Engineer: An aromatic phenylalanine sits in a loop beside the helices of this site on bacterial holo-[acyl-carrier-protein] synthase, our target. The binder is a nanobody, and both chains are numbered sequentially.

The target sequence is MIHGIGIDMVAVSRMRDNIDQYGNNFASKILNDHELKEYESVSSPAHYLAKHFAAKEALTKALGTGFRDGISLKNISIHHETSGQPRIVCDGKTREIMSSIGIVSCHLSLSDEKDYAYACVVLEKTHAAGH

The starting nanobody is QVQLQESGGGLVQAGGSLRLSCAASGSTFLIYAVGWYRQAPGKEREQVAGITRDGRTSYADSVKGRFTISRDNDTVYLQMNSLKPEDTAVYYCAADHLGGLFYEDDVDYWGQGTQVTVSS

Folding the sequences together gives this model.
């Protein structure tokens, strides 16, 4: 049963402009420590930030909550399977809220072009709230 | 560099209305979201409302249905209807590069504040 769907699109120039103006202070608003480690070695920091931000925004849209009640960019991570497929991993308050409303699956699709990054998140839940 | 200037505060009777304005100037292309916080004497500052460049809005539960946030270019408005004495506070315009105005740590720019006083 689908709980919600979120889609988000992020201009790469928005990330690039903020990186140029604010450096790692900006990146650290979006990325947790694990993601910041990867960020230091990517070929396009602006595309990396755009994809990660789009994914995290799409998750909050799929949840329907926004960044409220302790849901934070820092307790949402983008990881990759051995196949290379991206997935969202949540911890802290975000994980707690998702569990409390009965979310059992989170599906992520990412894409980017020269100028934009796109993310789509589909959340599935049980018929009743629970474990 | 971004500057935020609030206007529209004042004294109003309970049940009345006020419209706050926040004008942004400077490097406004860096701003993705603009919104309002408020702080009553002796209380913590709280989020009131926010609007992103792409038109997404959000509201604190205490003001839903009474307050409306809107944007016209670089000016953001907060229409406050059915005002109550508990709405008395200093109202701050806030701006953010990311659109996460509901977390005070994410605010990049603050206005100086405008007083709203609702008398019974």
């Amino acid at each position: 049963m689908i709980h919600g769907i979120g889609i988000d699109m992020v201009a790469v120039s928005r990330m690039r402009d903020n990186i140029d103006q604010y450096g790692n202070n900006f990146a650290s608003k979006i990325l947790n420590d694990h993601e910041l480690k990867e960020y230091e070695s990517v070929s396009s920091p602006a595309h990396y930030l755009a994809k990660h931000f789009a994914a995290k925004e799409a998750l909050t849209k799929a949840l329907g909550t926004g960044f409220r009640d302790g849901i934070s960019l820092k307790n949402i991570s983008i990881h990759h399977e051995t196949s290379g497929q991206p997935r969202i991993v949540c911890d802290g308050k975000t994980r707690e809220i998702m569990s409390s409303i009965g979310i059992v699956s989170c599906h992520l699709s990412l894409s980017d072009e020269k100028d934009y990054a796109y993310a789509c998140v589909v959340l599935e839940k049980t018929h009743a709230a629970g474990h | 560099q971004v500057q935020l200037q609030e206007s529209g505060g004042g004294l109003v009777q309970a049940g009345g209305s006020l419209r706050l304005s926040c004008a942004a100037s400077g490097s406004t292309f860096l701003i993705y979201a603009v919104g309002w916080y408020r702080q009553a004497p002796g209380k913590e500052r709280e989020q009131v409302a926010g609007i992103t460049r792409d038109g997404r809005t959000s509201y604190a539960d205490s003001v839903k249905g009474r307050f409306t946030i809107s944007r016209d270019n670089d000016t953001v408005y907060l229409q406050m209807n059915s005002l109550k004495p508990e709405d008395t506070a200093v109202y701050y315009c806030a701006a953010d590069h990311l659109g996460g105005l509901f977390y005070e740590d994410d605010v990049d720019y603050w206005g100086q504040g405008t007083q709203v006083t609702v008398s019974s």

Analyst: That phenylalanine is target F67, initially met by Y103 of the binder's CDR3 loop. Every structure and verdict here is computed, not measured.

Engineer: How does S58N/G100L/Y103S affect recognition of the target?

Analyst: Predicted recognition is essentially the same, so the starting design remains the current lead. In CDR3, L100 reaches target F67 where glycine made no steady contact, while S103 gives up most of tyrosine's contact with that ring. The gain and loss may cancel. CDR2 position 58 stays disengaged.

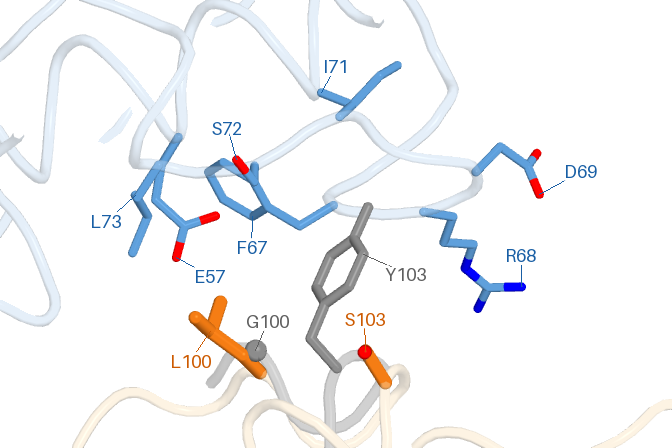
Y103S and G100L near target F67 and L73, with old side chains gray, new ones orange and target residues blue. Only one of the repeated predictions is pictured each time, with dashes for its possible hydrogen bonds; the description keeps to bonds found in a majority of the models.

Engineer: What's F29W/L98R likely to do to binding?

Analyst: Likely diminish it. Binder F29, in CDR1, rests against target D17, and L98, in CDR3, nestles among target F26, K29, I30 and F53. The variant has no reliable pose, but arginine plausibly suits that greasy, lysine-bordered pocket poorly.

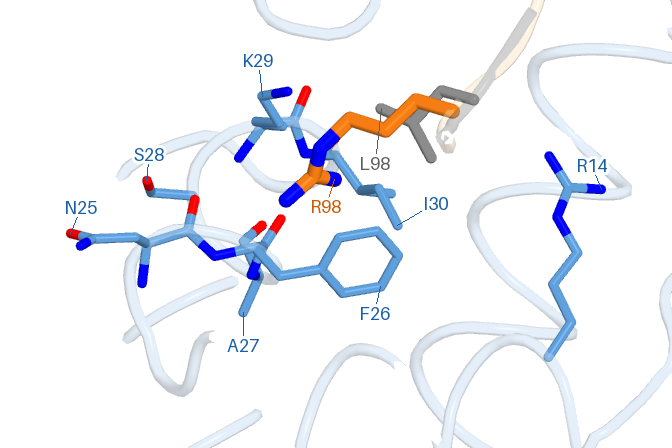
L98R beside target F26, K29 and I30.

Engineer: Should Y59F/F102M count as a downgrade?

Analyst: Yes, a predicted downgrade, with no dependable binding geometry. Binder Y59, in CDR2, has no steady target contact, and F102, in CDR3, only grazes target F67 and R68. Those contacts don't explain the loss.

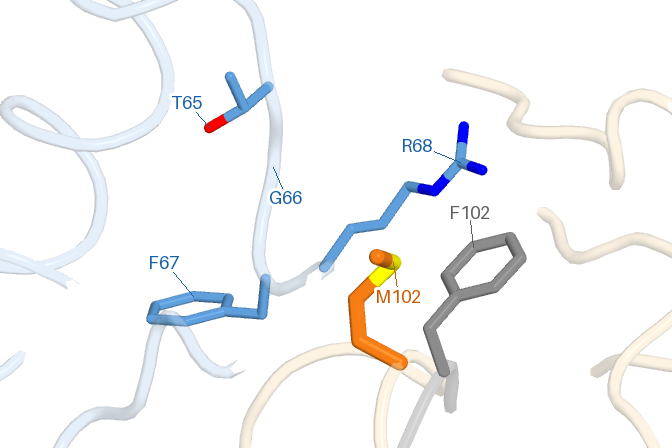
F102M near target G66, F67 and R68.

Engineer: Is R56K/Y103I/D106E deleterious to binding?

Analyst: Yes, it is predicted to be, and its placement is uncertain. In the current lead, R56 of CDR2 forms a salt bridge with target E57, Y103 leans on target F67, and D106 of CDR3 has a backbone hydrogen bond with target K29. The charges are preserved, so altered shape or reach may matter.

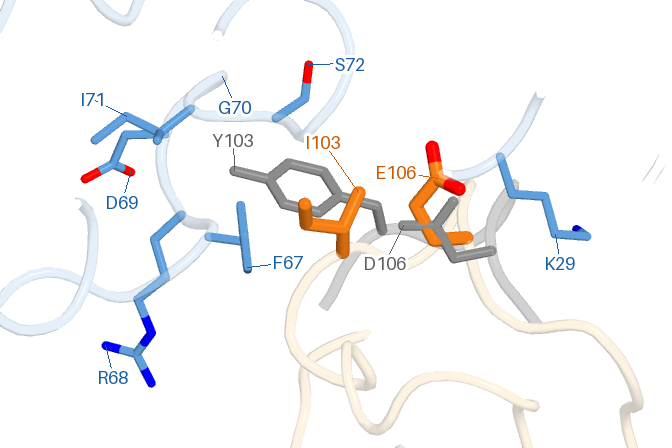
Y103I and D106E with target K29, F67 and S72.

Engineer: What is the effect of L98F/Y103S/D106F on recognition?

Analyst: Recognition is predicted to suffer, and no convincing pose emerges. Phenylalanine may be too bulky for the pocket that holds L98, but Y103's contact with target F67 and D106's bond with target K29 are also at stake.

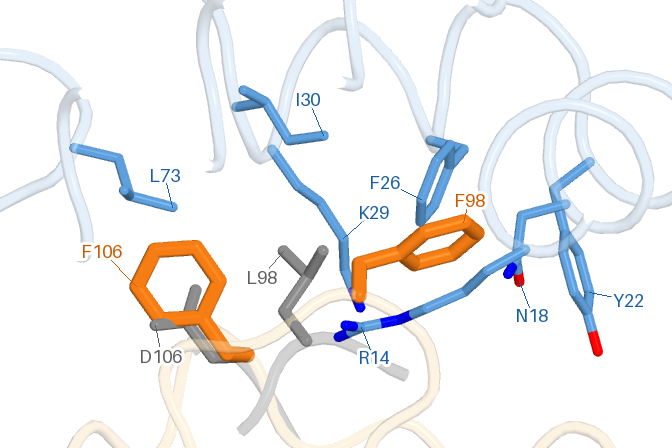
L98F and D106F among target F26, K29, I30 and L73.

Engineer: What should we expect H97K/Y103S to do to binding?

Analyst: Likely weaken it, with the pose unresolved. H97, in CDR3, hydrogen-bonds to target N18 and Y22 and lies against both, which a flexible, charged lysine may not reproduce. Y103S also removes a ring from target F67, this time without L100 to compensate.

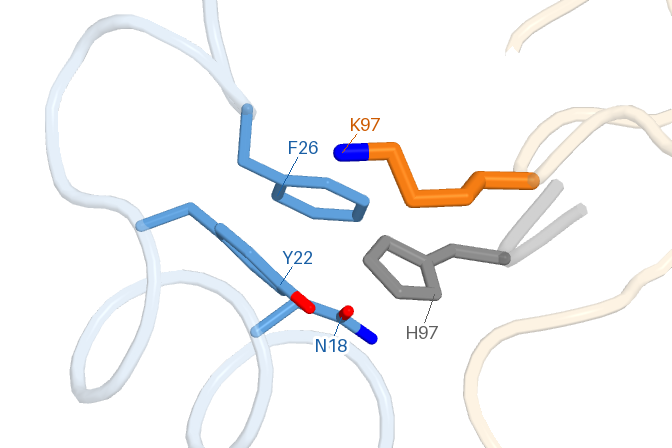
H97K beside target N18, Y22 and F26.

Engineer: Is G100I/D106Y a downgrade from the current lead?

Analyst: No, a large predicted upgrade, and it becomes the current lead. I100 fits against target F67 and L73, where glycine offered no side chain. Y106 hydrogen-bonds to the backbone of target K29, as well as lying against that lysine and target L73. Binder Y103 also gains a hydrogen bond to the backbone of target G70. Covering nonpolar surface probably helps, though neither mutation is tested alone.

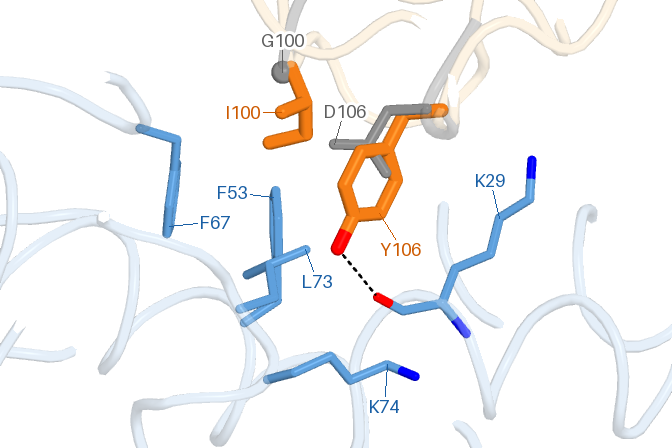
D106Y and G100I among target K29, F53, F67 and L73.

Engineer: Does F29S/H97R/Y103D harm binding?

Analyst: Yes, the prediction is unfavorable. Binder S29 loses contact with target D17. R97 still meets target Y22, but loses histidine's hydrogen bond to target N18 and brings positive charge near target K29, which may repel it. D103 only brushes target F67, whereas tyrosine spread along that loop to target S72.

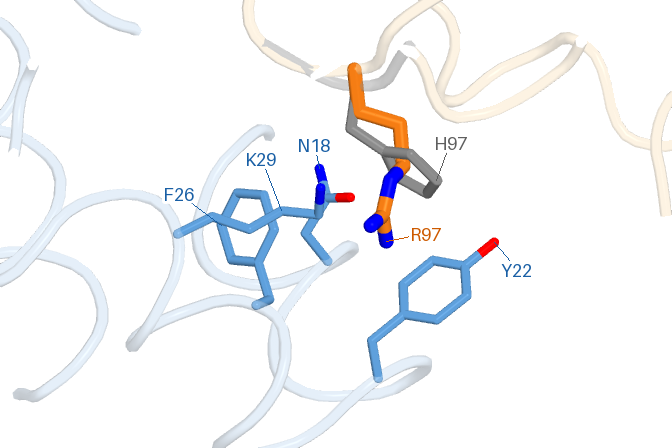
H97R near target N18, Y22 and K29.

Engineer: How does recognition respond to F29S/F102E/Y103S?

Analyst: Predicted recognition improves greatly, making this the current lead. Binder F102 touched target R68; E102 keeps that contact, adds target F67 and hydrogen-bonds to its backbone. An acid may suit the arginine's neighborhood, although no salt bridge appears. Binder S29 lets go of target D17, and S103 abandons most of tyrosine's loop contacts, so neither ring is essential here.

Elsewhere, I100 reaches target F53, and Y106 shifts its hydrogen bond from the backbone of target K29 to that of L73. The loop may be settling more favorably, but no single mutation can take the credit.

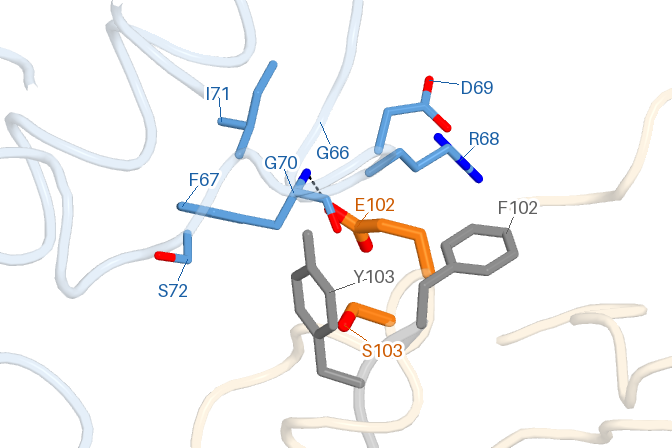
Y103S and F102E along target F67, R68 and S72.

Engineer: What's the likely consequence of L98R/Y106D for binding?

Analyst: Likely a severe loss, with no trustworthy pose. Arginine again replaces the leucine in the hydrophobic pocket, while aspartate removes the tyrosine that covers and hydrogen-bonds to target L73. Both put charge where nonpolar contact probably matters.

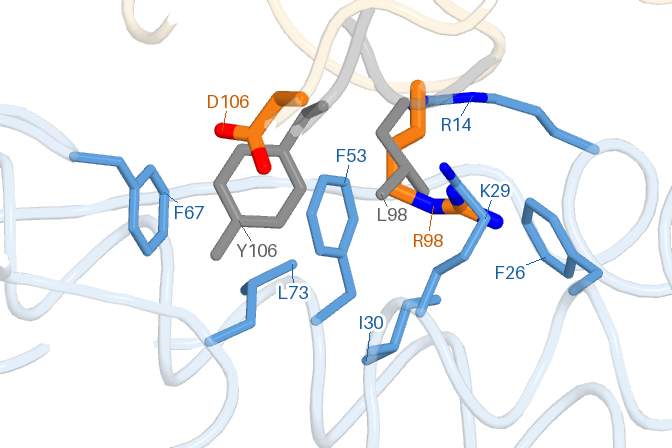
L98R and Y106D among target F26, I30, F53 and L73.

Engineer: Would H97E/I100R/E102R be a downgrade?

Analyst: Yes, a large one in the predictions, and the binder cannot be placed with confidence. H97 lies against target Y22, and I100 against target F53, F67 and L73, so both mutations bring charge to aromatic or greasy surfaces. R102 might also be repelled by target R68.

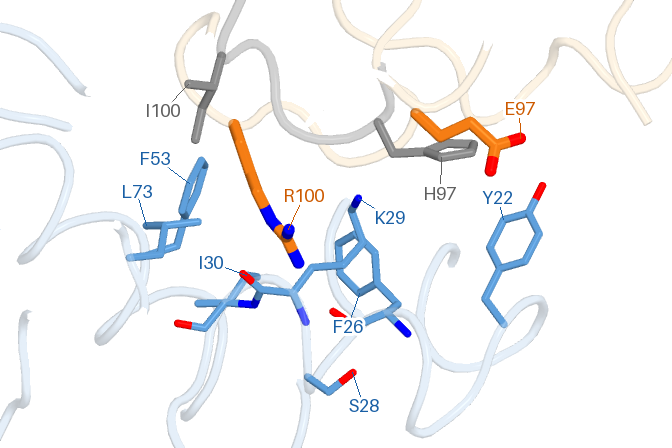
I100R and H97E near target Y22, F53 and L73.

Engineer: Is L30S/I100D/E102P detrimental to binding?

Analyst: Yes, strongly so as modelled, with the geometry left in doubt. Binder L30, in CDR1, spans target D17, N18, Q21 and Y22, more than serine could probably cover. Aspartate puts charge into I100's hydrophobic patch, and proline could distort the loop where E102 bonds to target F67.

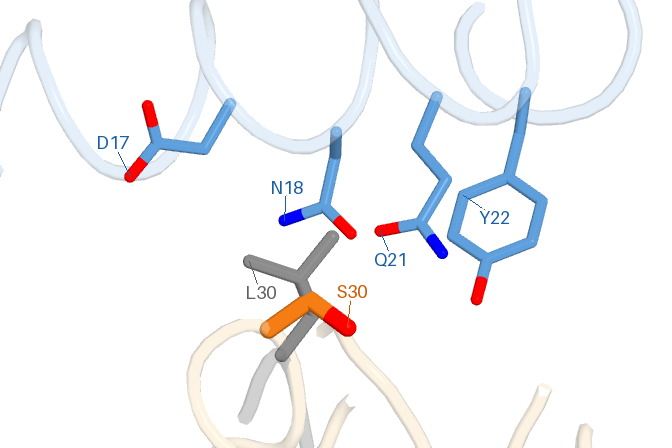
L30S facing target D17, N18, Q21 and Y22.

Engineer: What happens to recognition with L30I/D108L?

Analyst: Predicted recognition suffers badly. Binder I30 keeps target Q21 and Y22 but loses leucine's contact with D17 and N18. In CDR3, L108 touches target Y22 but forfeits aspartate's salt bridge to target K29. H97 picks up contacts with target N18 and K29, apparently too little to compensate.

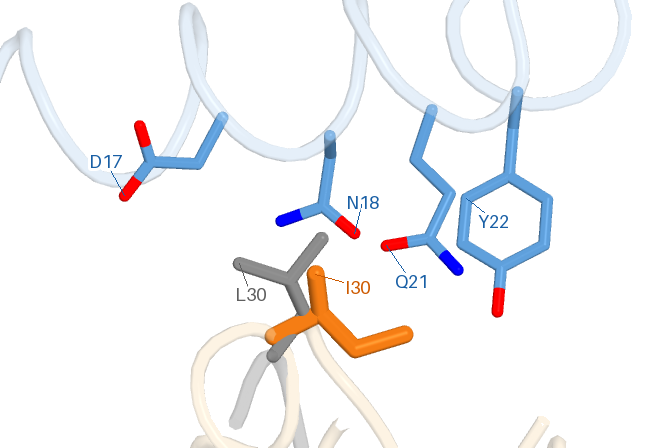
L30I beside target D17, N18, Q21 and Y22.

Engineer: What's Y32D/H97Y likely to do to binding?

Analyst: Likely reduce it. In CDR1, D32 keeps tyrosine's contact with target R14 and adds a salt bridge. Y97 stays against target Y22, reaches target K29 and gains a backbone hydrogen bond with R14. These contacts don't explain the decline, and they show that added interactions need not improve a prediction.

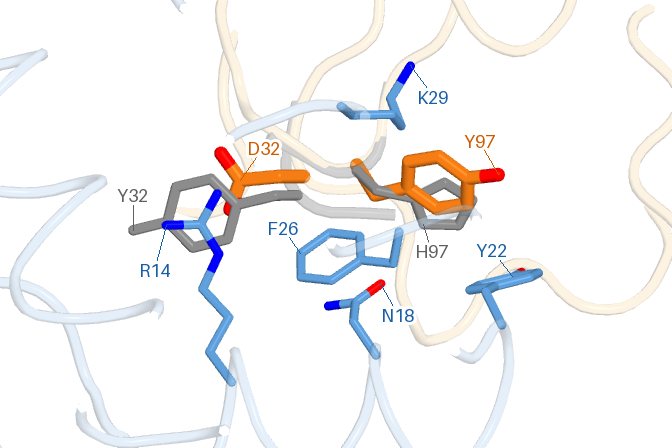
H97Y and Y32D with target R14, Y22 and K29.

Engineer: Should L30F/Y32S/L98Y be considered a downgrade?

Analyst: Yes, a steep predicted downgrade, without a credible pose. Larger rings replace the leucines beside target Y22 and in the pocket at target F26 and F53, possibly crowding both. Serine also removes the ring that rests on target R14.

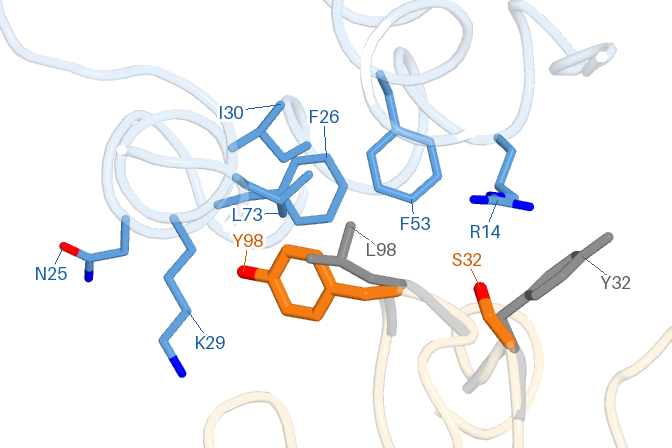
L98Y and Y32S near target R14, F26 and F53.

Engineer: Is L30F/L98M/D108S deleterious to binding?

Analyst: Yes, it is predicted to be very damaging. M98 retains leucine's pocket contacts and backbone hydrogen bond with target R14. Binder F30 loses only target N18, while S108 loses the salt bridge to target K29 and makes no steady contact. That bridge is a plausible cause, since both replacements of D108 fare badly, but both come with a mutation of L30.

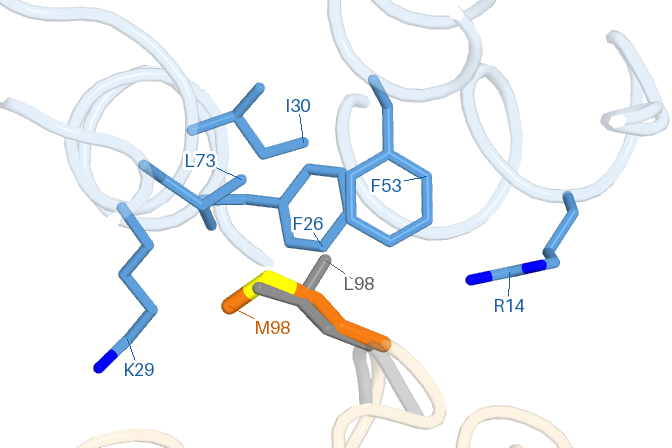
L98M among target F26, K29, I30 and F53.

Engineer: Which design comes out best overall?

Analyst: The one from the ninth step, carrying F29S/G100I/F102E/Y103S/D106Y. It is predicted to bind far better than the starting design, with a confidently modelled interface.

Its sequence is QVQLQESGGGLVQAGGSLRLSCAASGSTSLIYAVGWYRQAPGKEREQVAGITRDGRTSYADSVKGRFTISRDNDTVYLQMNSLKPEDTAVYYCAADHLGILESEDYVDYWGQGTQVTVSS

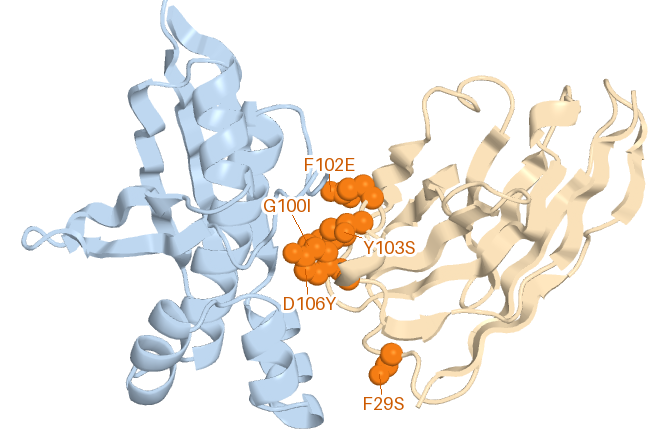
The whole final complex, with the target pale blue, the binder pale orange and side chains that differ from the start as orange spheres.

Engineer: So what does this target want from a binder?

Analyst: The predictions favor a hydrophobic core supplied by CDR3: leucine at 98 among target F26, K29, I30 and F53, isoleucine at 100 against target F53, F67 and L73, and tyrosine at 106 covering target L73 and bonding to its backbone. Around that core they favor acids, with binder E102 at target F67 and R68, and binder D108 paired with target K29. Along the neighboring helix, they favor keeping binder L30 and H97 against target Y22, and binder Y32 against target R14. Binder positions 29 and 103 can be as small as serine.

They disfavor variants with charge at 98 or 100, aromatic bulk at 98, a replacement for L30 or H97, or loss of the acid at 108. Since the mutations always come in groups, each of these preferences is an inference.